Our target is a Nudix hydrolase domain-containing protein from bacteria, and our binder is a nanobody, a single antibody domain that reaches its target mainly through three loops, CDR1 to CDR3. Both chains are numbered sequentially from their first residue.

Target sequence: MPPRPVVTAFLMHEGKILLLQRSQQVRTFPGRWAGVSGSIPPGVDPLAQAYQEIWEETGIPAEGLALCGQGQPFLVRDEEGREWLVHPFAFCVRERGAVRLDWEHTQMRWVEPEAMRTLPTLPGLWEAWERARPQTTKSAFP

Starting design, the nanobody: QVQLVESGGGLVQAEGSLRLSCLVSGDVSMNSRLGWYRQAPGKQREFVARIMGEDYTRYADSVRGRFTISKDNSKKTLYLQMGSLQPEDTAVYYCRLKSDGDYWGQGTQVTVSS

The predicted pose of the binder on its target:
Amino acid sequence: MPPRPVVTAFLMHEGKILLLQRSQQVRTFPGRWAGVSGSIPPGVDPLAQAYQEIWEETGIPAEGLALCGQGQPFLVRDEEGREWLVHPFAFCVRERGAVRLDWEHTQMRWVEPEAMRTLPTLPGLWEAWERARPQTTKSAFP
Amino acid sequence: QVQLVESGGGLVQAEGSLRLSCLVSGDVSMNSRLGWYRQAPGKQREFVARIMGEDYTRYADSVRGRFTISKDNSKKTLYLQMGSLQPEDTAVYYCRLKSDGDYWGQGTQVTVSS
């Protein structure tokens, strides 16, 4: 089967990134941490899908984001042998408060990126960050 | 096995109304992110509306005020009530469920004639 294309987007603000925790009730990867992610429908540009997933999950419109990094896509194999083609992105966010409270059923945290090395994350999350992170520490929004 | 089956599409005159349904089968929660997308000929699939949890809704600007997303958890059915339809709303409409997986229906055609 061909790899399933997905986006993984890291929202950045003042040196921290937004991670979202999957419900303990899900069948796959319960309780694992991830960036904003979602499948890419056929024919849809990966960057356009990243903006859409961010808006659907957090409520942040494109005007509140600046693309700060984009990595080469890479393959990740999950525990059930499924292959994912991950398109990694990093976006700088104008304000942390732009994330809406309608995430009450999913935990979220702003963390130093290095926390991903000790948190239980989805497979490939650290690699996605290394590929997408910007080369500078300055925010695109002073 | 999770399946999403859309119905309720058809041909309608401009300014008309339709209600789309999406029947969700399989072992998934209706409190997941459920939504509608659409794809017009020659265009990319675009977001229409989503509902998450009990009633946290978002709409594309082009449909705000005209379309209403809702669900019935006991019937495992997602709805899209479409009013004031215009020819620009002509598209295949897809149901999406995002939970521990990311599932899409096969679509239902909506055609709005002038």

Keep one caution in mind: every structure here is a computed model, and every outcome is a predicted interface score, not a measured affinity.

In the starting model, the nanobody sits over an acidic helix of the target that carries Glu53, Glu56 and Glu57. Binder Arg33 (CDR1) and Arg96 (CDR3) form salt bridges there. Arg50 and Arg58 (CDR2) both pair with target Asp102, and Arg58 also lies against target Trp55. On the other side, binder Asp100 and Asp102 (CDR3) hydrogen-bond to the target strands and a nearby loop. Framework residues Tyr37, Gln44, Phe47 and Trp104 fill in the edges.

Each trial changes the current lead, the best design so far. A mutation is kept only if its trial is predicted to improve binding.

### Trial 1: V28L, R58W, R96S

Let's talk about V28L, R58W and R96S. Together they are predicted to hurt binding badly, so the starting design remains the current lead. Val28 (CDR1) has no steady contact to lose. Arg58 gives up its salt bridge with target Asp102, and Arg96 its bridges to Glu53 and Glu56. The likely reason is lost positive charge beside acidic residues, but the variant has no reliable modelled pose, so its new contacts are unknown.

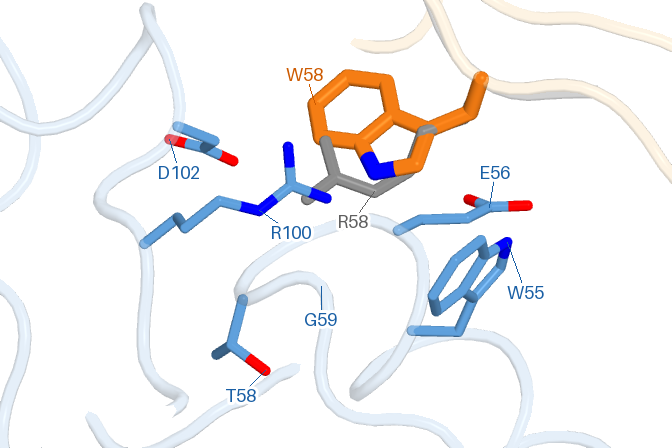
Close-up of R58W near target Trp55, Arg100 and Asp102, with the old side chain gray, the new one orange and the target's residues blue. Only one of the repeated predictions is pictured each time, with dashes for its possible hydrogen bonds; the text goes by what most predictions agree on, which may be fewer bonds.

### Trial 2: R33N, R58V, Y103W

When R33N, R58V and Y103W are introduced into the current lead, predicted binding declines sharply; the starting design stays. Arg33 bridges target Glu53, Glu56 and Glu57, while Arg58 serves Trp55 and Asp102. Asparagine and valine carry no charge, which probably costs both sites. Tyr103 (CDR3) touches nothing steadily, and no dependable pose shows what tryptophan does there.

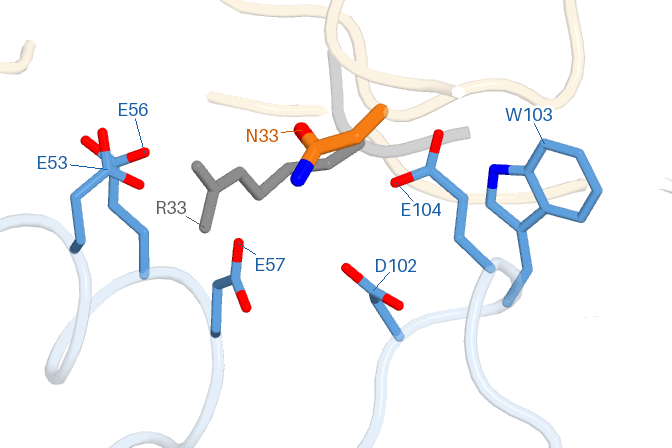
Close-up of R33N near target Glu53, Glu56 and Glu57.

### Trial 3: Y56H, R58I, D100W

With Y56H, R58I and D100W in place, the binder is predicted to bind the target much less readily, and the lead is unchanged. Tyr56 (CDR2) lies against target Asp102 and Glu104 and hydrogen-bonds to Glu104. Asp100 touches Val26, hydrogen-bonds to Arg22 through its own backbone, and reaches the backbone of Arg27 with its side chain. Large, uncharged tryptophan is probably a poor stand-in for a small acid, though the three changes cannot be separated.

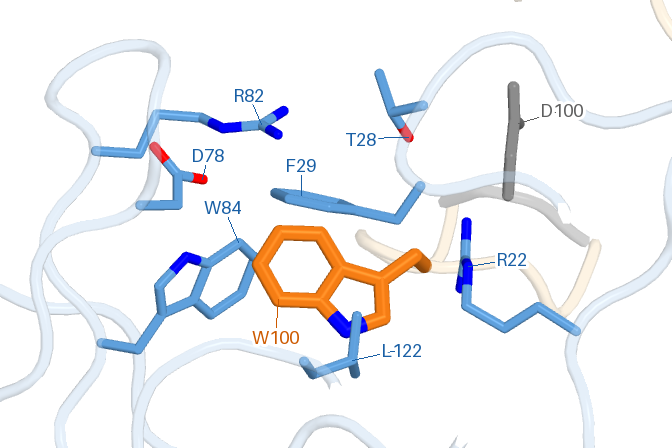
Close-up of D100W near target Arg22, Thr28 and Trp84.

### Trial 4: R58N, Y59R, D100E

Next come R58N, Y59R and D100E; relative to the current lead, binding is predicted to deteriorate, plainly rather than drastically. The starting design is kept. Arg58 again loses its charge, and Tyr59 (CDR2) had only a glancing contact with target Trp55. D100E is instructive because it keeps the negative charge and adds length. If it contributes to the loss, size matters at this position as well as charge, but the model gives no firm pose to test that.

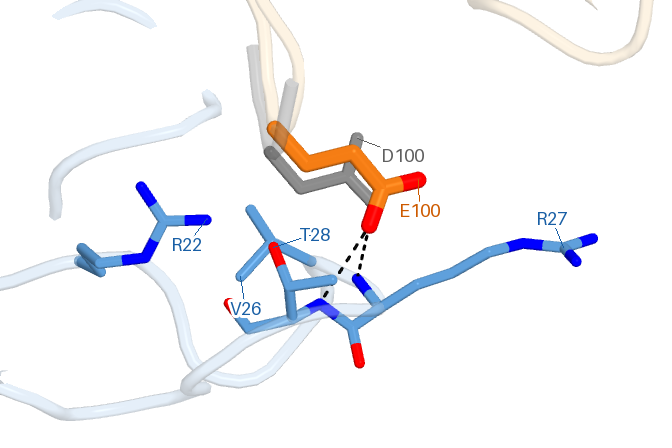
Close-up of D100E near target Arg22, Val26 and Arg27.

### Trial 5: R50I, S99A

Once R50I and S99A are adopted, the binder is predicted to bind about as before, so the starting design remains the lead. This variant does have a usable pose. Arg50 loses its hydrogen bond to the backbone of Glu56 and its salt bridge with Asp102, while Ile50 rests against Glu56. Ala99 (CDR3), replacing a serine that only grazed Arg22, now touches Glu104. Elsewhere, binder Asp100 gains a salt bridge with target Arg22, and Arg58 loses its bridge to Asp102. Gains and losses may roughly cancel.

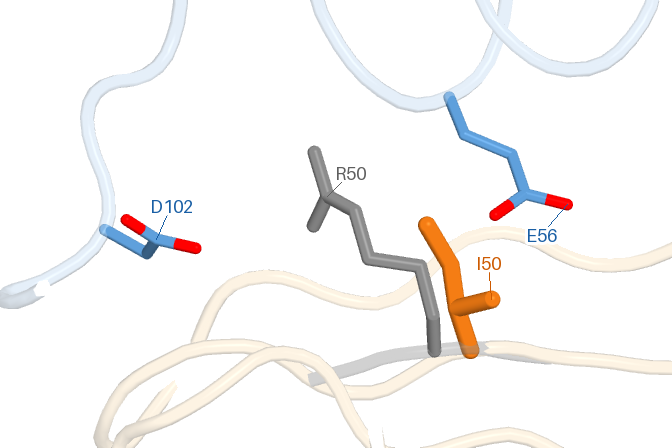
Close-up of R50I near target Glu56 and Asp102.

### Trial 6: R96K, D100G, D102N

Let's talk about R96K, D100G and D102N. As a set they are predicted to hurt binding severely, and the lead does not move. Lysine keeps the positive charge of Arg96, so charge loss cannot be the complaint there. Asp100 loses its whole side chain, and with it the hydrogen bond to the backbone of Arg27. Asp102, which hydrogen-bonds to target Ser39 and its backbone, becomes neutral. The CDR3 acids are the likelier weak points, but nothing isolates them.

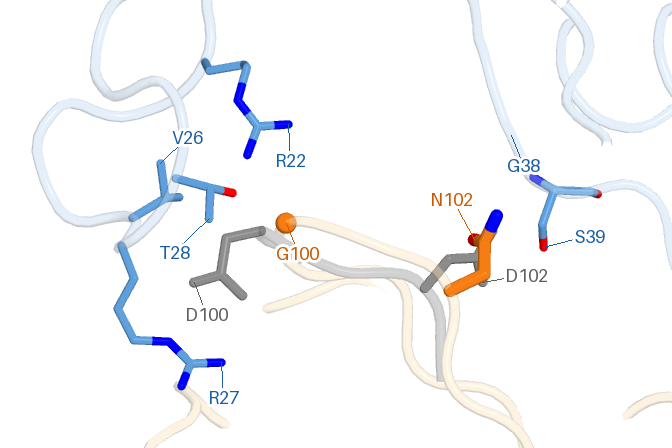
Close-up of D100G and D102N, laid onto the earlier design's pose, near target Arg22, Arg27 and Ser39.

### Trial 7: D27E, G53T, Y56W

When D27E, G53T and Y56W are introduced, predicted binding falls a long way, and the starting design is retained. Asp27 (CDR1) only grazes target Arg27, and Gly53 (CDR2) only grazes His105. Tyr56 has more to lose: its contacts with Asp102 and Glu104. Tryptophan is bulkier and lacks tyrosine's hydroxyl, a plausible cost, though the contacts alone do not explain so large a drop.

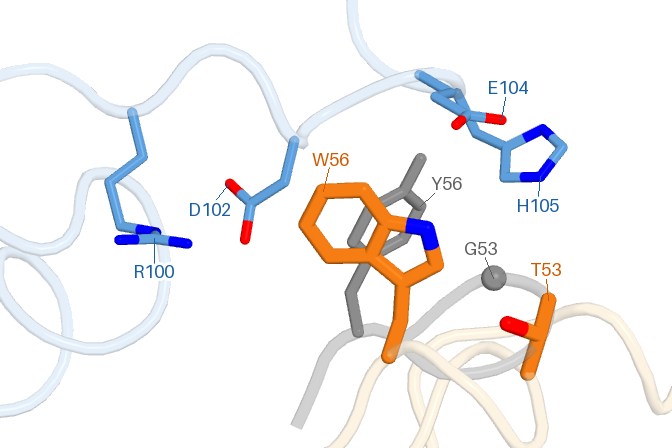
Close-up of Y56W and G53T near target Asp102, Glu104 and His105.

### Trial 8: S29D, S32G, D100F

Carrying S29D, S32G and D100F, the binder is predicted to bind the target less readily, a plain loss, and the lead stands. Ser29 and Ser32 (CDR1) have no steady contacts in this lead. Asp100 is the one with a job, beside target Arg22, Val26 and Arg27. Phenylalanine offers neither charge nor polarity to this partly basic patch, which probably counts against it.

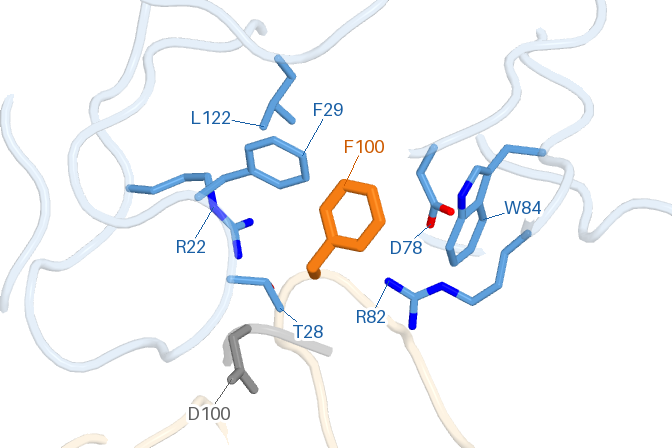
Close-up of D100F near target Arg22, Thr28 and Trp84.

### Trial 9: G53M, R58Y, R96K

The entry here is G53M, R58Y and R96K; relative to the current lead, predicted binding deteriorates greatly, and the starting design stays. Gly53 has little contact to lose. Tyrosine at 58 could still lie against target Trp55, but it cannot replace arginine's salt bridge with Asp102. That is a reasonable suspicion rather than a finding, since the pose is unreliable and Arg96 changes too.

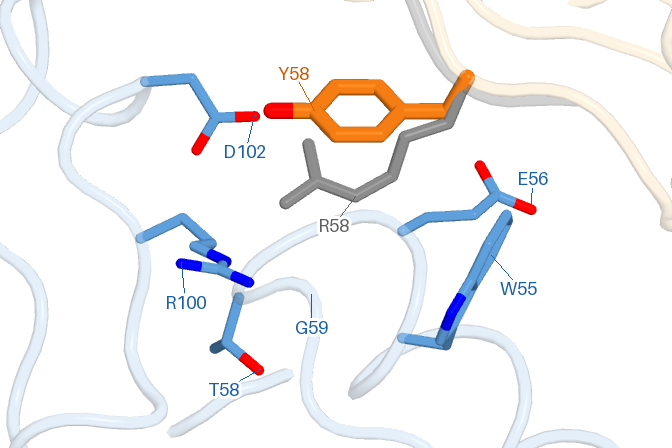
Close-up of R58Y, laid onto the earlier design's pose, near target Trp55, Arg100 and Asp102.

### Trial 10: R58N, D100W, D102N

Once R58N, D100W and D102N are adopted, the binder is predicted to hold the target far more loosely, so the lead is unchanged. All three positions have contacts in the starting model: Arg58 with Trp55 and Asp102, Asp100 with Arg22, Val26 and Arg27, and Asp102 with Ser39. Each mutation removes a charge, the simplest shared explanation, but their shares of the loss are unknown.

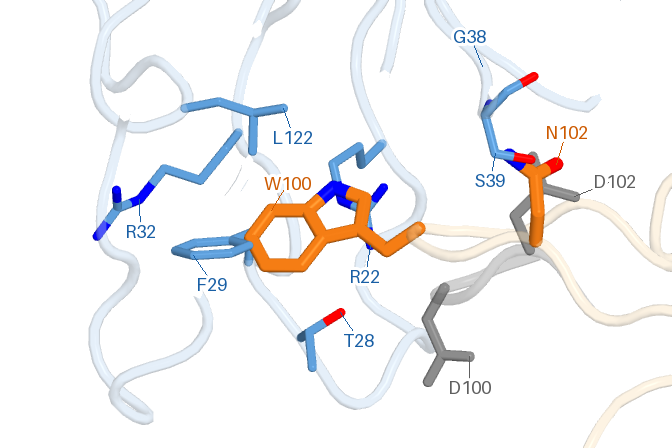
Close-up of D100W and D102N, laid onto the earlier design's pose, near target Arg22, Gly38 and Ser39.

### Trial 11: S29N, M52Y, Y56D

Let's talk about S29N, M52Y and Y56D. Together they are predicted to help binding clearly, and this variant becomes the current lead. Met52 (CDR2) only grazed target Asp102; Tyr52 hydrogen-bonds to Glu57 and lies against it. Tyr56 leaves Asp102 and Glu104, and Asp56 instead forms a salt bridge with Arg100. Asn29 still has no steady contact. A new polar contact and a new charge pair probably outweigh Arg58's lost bridge to Asp102.

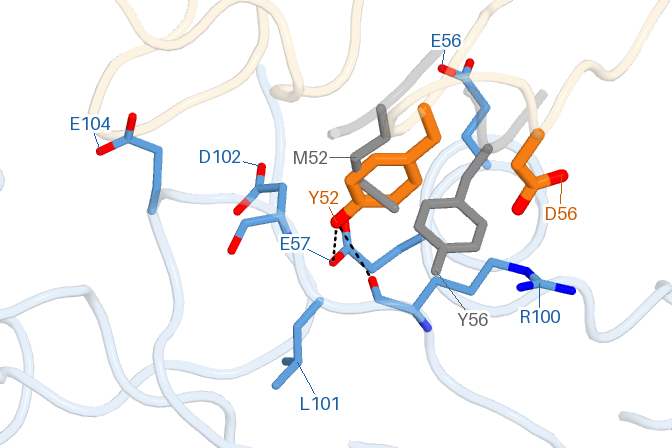
Close-up of M52Y and Y56D near target Glu57, Arg100 and Asp102.

### Trial 12: S32N, D56N, D102G

When S32N, D56N and D102G are introduced into the new lead, predicted binding declines sharply; the trial 11 design stays. Ser32 has no steady contact. Asn56 lacks the charge that pairs Asp56 with target Arg100, and Gly102 has no side chain to hydrogen-bond with Ser39. Both losses are plausible causes, and no trustworthy pose helps to divide them.

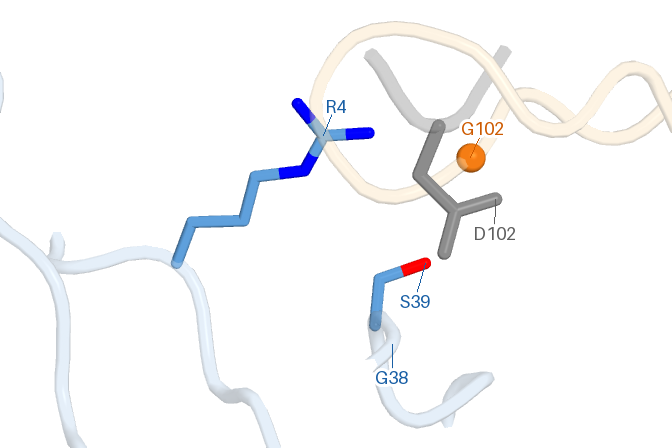
Close-up of D102G near target Arg4, Gly38 and Ser39.

### Trial 13: R33H, R50Y, D100L

With R33H, R50Y and D100L, the binder is predicted to bind the target much less readily, and the lead remains as it was. Arg33 bridges the three helix glutamates, a task for which histidine, often neutral, is less suited. Arg50 now hydrogen-bonds to the backbone of Glu56 and lies against that residue. Leucine at 100 is greasy where aspartate was polar. Any of these could contribute.

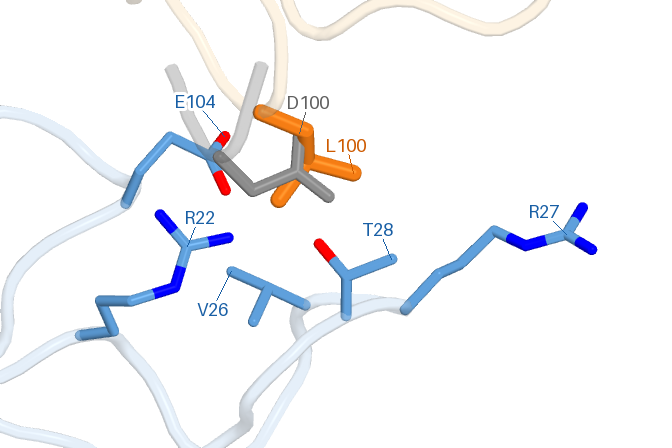
Close-up of D100L near target Arg22, Val26 and Arg27.

### Trial 14: R58K, S99A, G101L

Now R58K, S99A and G101L; relative to the current lead, binding is predicted to improve clearly, and this variant takes over. Lys58 keeps the contact with target Trp55, while the close approach of like charges between Arg58 and target Arg100 is no longer seen. Ala99 only grazes Arg22. Gly101 (CDR3) had no steady contact, but Leu101 lies against Arg82 and Trp84. That added nonpolar surface is a likely help, though not an isolated one.

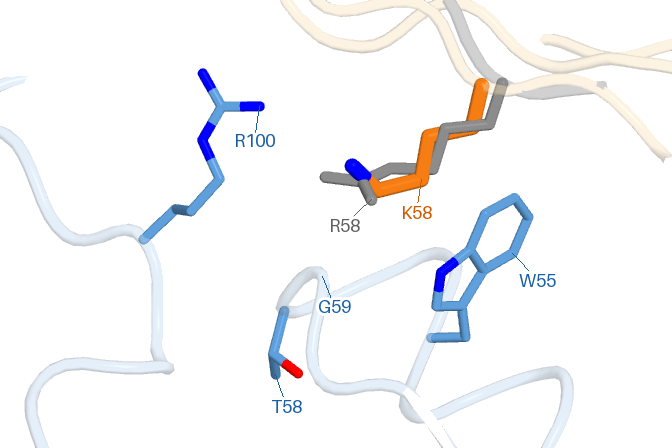
Close-up of R58K near target Trp55 and Arg100.

### Trial 15: R33K, Y59H, D102L

Once R33K, Y59H and D102L are adopted, the binder is predicted to hold the target far more loosely, and the trial 14 design stays. Lys33 keeps its positive charge, so charge alone does not explain a loss there. Tyr59 merely grazes Trp55. Leu102 cannot make the hydrogen bonds that Asp102 makes to Ser39, which is perhaps the clearest cost.

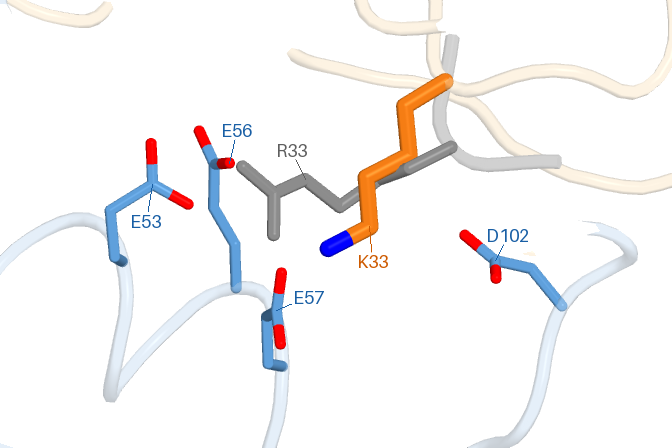
Close-up of R33K near target Glu53, Glu56 and Glu57.

### Trial 16: R96Y, K98N, D100Q

Let's talk about R96Y, K98N and D100Q. This set is predicted to hurt binding severely, leaving the lead in place. Arg96 bridges target Glu53, Lys98 (CDR3) hydrogen-bonds to the backbone of Ser37, and Asp100 contacts Arg22 and Val26. All three lose their charge, a likely common cause, although no reliable pose confirms it.

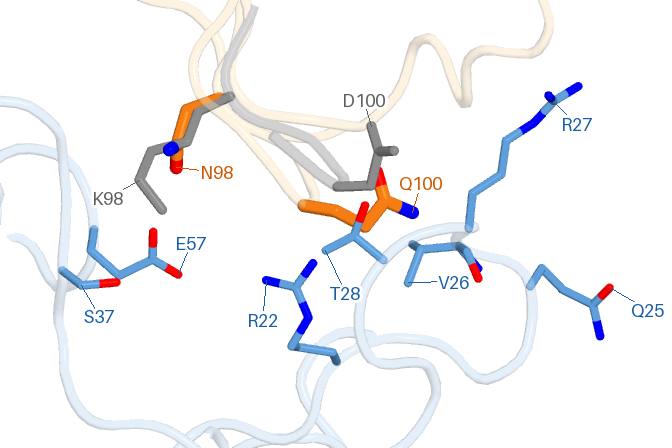
Close-up of D100Q and K98N, laid onto the earlier design's pose, near target Arg22, Arg27 and Ser37.

### Trial 17: L34M, R50I

When L34M and R50I are introduced into the current lead, predicted binding improves clearly, and the variant becomes the lead. Position 34 (CDR1) has no steady contact before or after. Ile50 gives up a hydrogen bond to the backbone of Glu56 but still rests against that residue. Here Arg50 no longer had its bridge to Asp102, so the swap may cost less than in trial 5. Elsewhere, binder Asp27 gains a backbone hydrogen bond to target Arg27, Ser32 one to Glu104, and Tyr52 one to the backbone of Glu56.

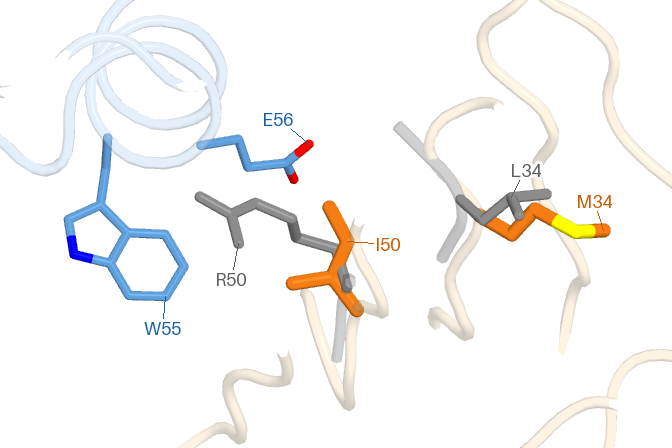
Close-up of R50I and L34M near target Trp55 and Glu56.

This last lead is the best design overall, predicted to be far better than the start. It carries S29N, L34M, R50I, M52Y, Y56D, R58K, S99A and G101L.

Final design: QVQLVESGGGLVQAEGSLRLSCLVSGDVNMNSRMGWYRQAPGKQREFVAIIYGEDDTKYADSVRGRFTISKDNSKKTLYLQMGSLQPEDTAVYYCRLKADLDYWGQGTQVTVSS

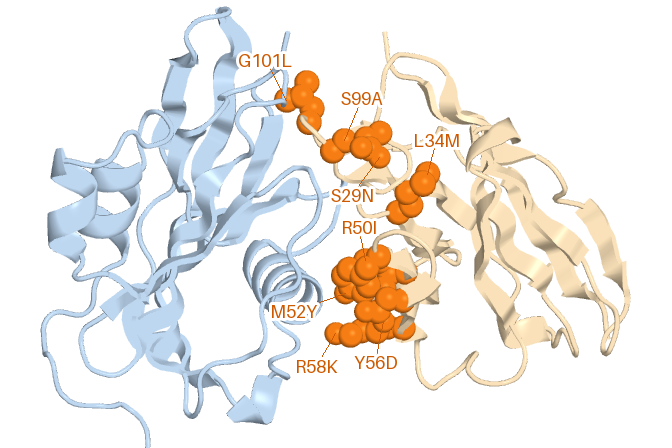
The whole final complex, with the target pale blue, the binder pale orange, and the side chains that differ from the start shown as orange spheres.

### What this target wants from a binder

The predictions favor positive charge facing the acidic helix. Arg33 and Arg96 bridge its glutamates in the final model, and every trial that replaces either one loses, even with lysine. Because other mutations always came along, a strict need for arginine is suspected, not shown. Lys98 also bridges Glu53 and Glu57.

In CDR3, they favor keeping aspartate at 100 and 102. Larger, smaller, greasy and neutral replacements at 100 all sit in losing sets, as does the longer acid, glutamate. At 102, asparagine, glycine and leucine fare no better, even though Asp102 lies uncomfortably near target Glu53. Leu101, between them, offers nonpolar contact to Thr28 and Trp84.

In CDR2, they favor tyrosine at 52, an acid at 56 facing target Arg100, and a long, positively charged residue at 58 against Trp55. Isoleucine is acceptable at 50: level in one set, better in another. Lys58 again sits near Arg100 in the final model, so that spot may not be settled.

What to avoid, then, is stripping charge from the arginines at 33 and 96 or the aspartates at 100 and 102, and putting uncharged side chains at 58. Single-mutation tests would show which of these lessons stand alone.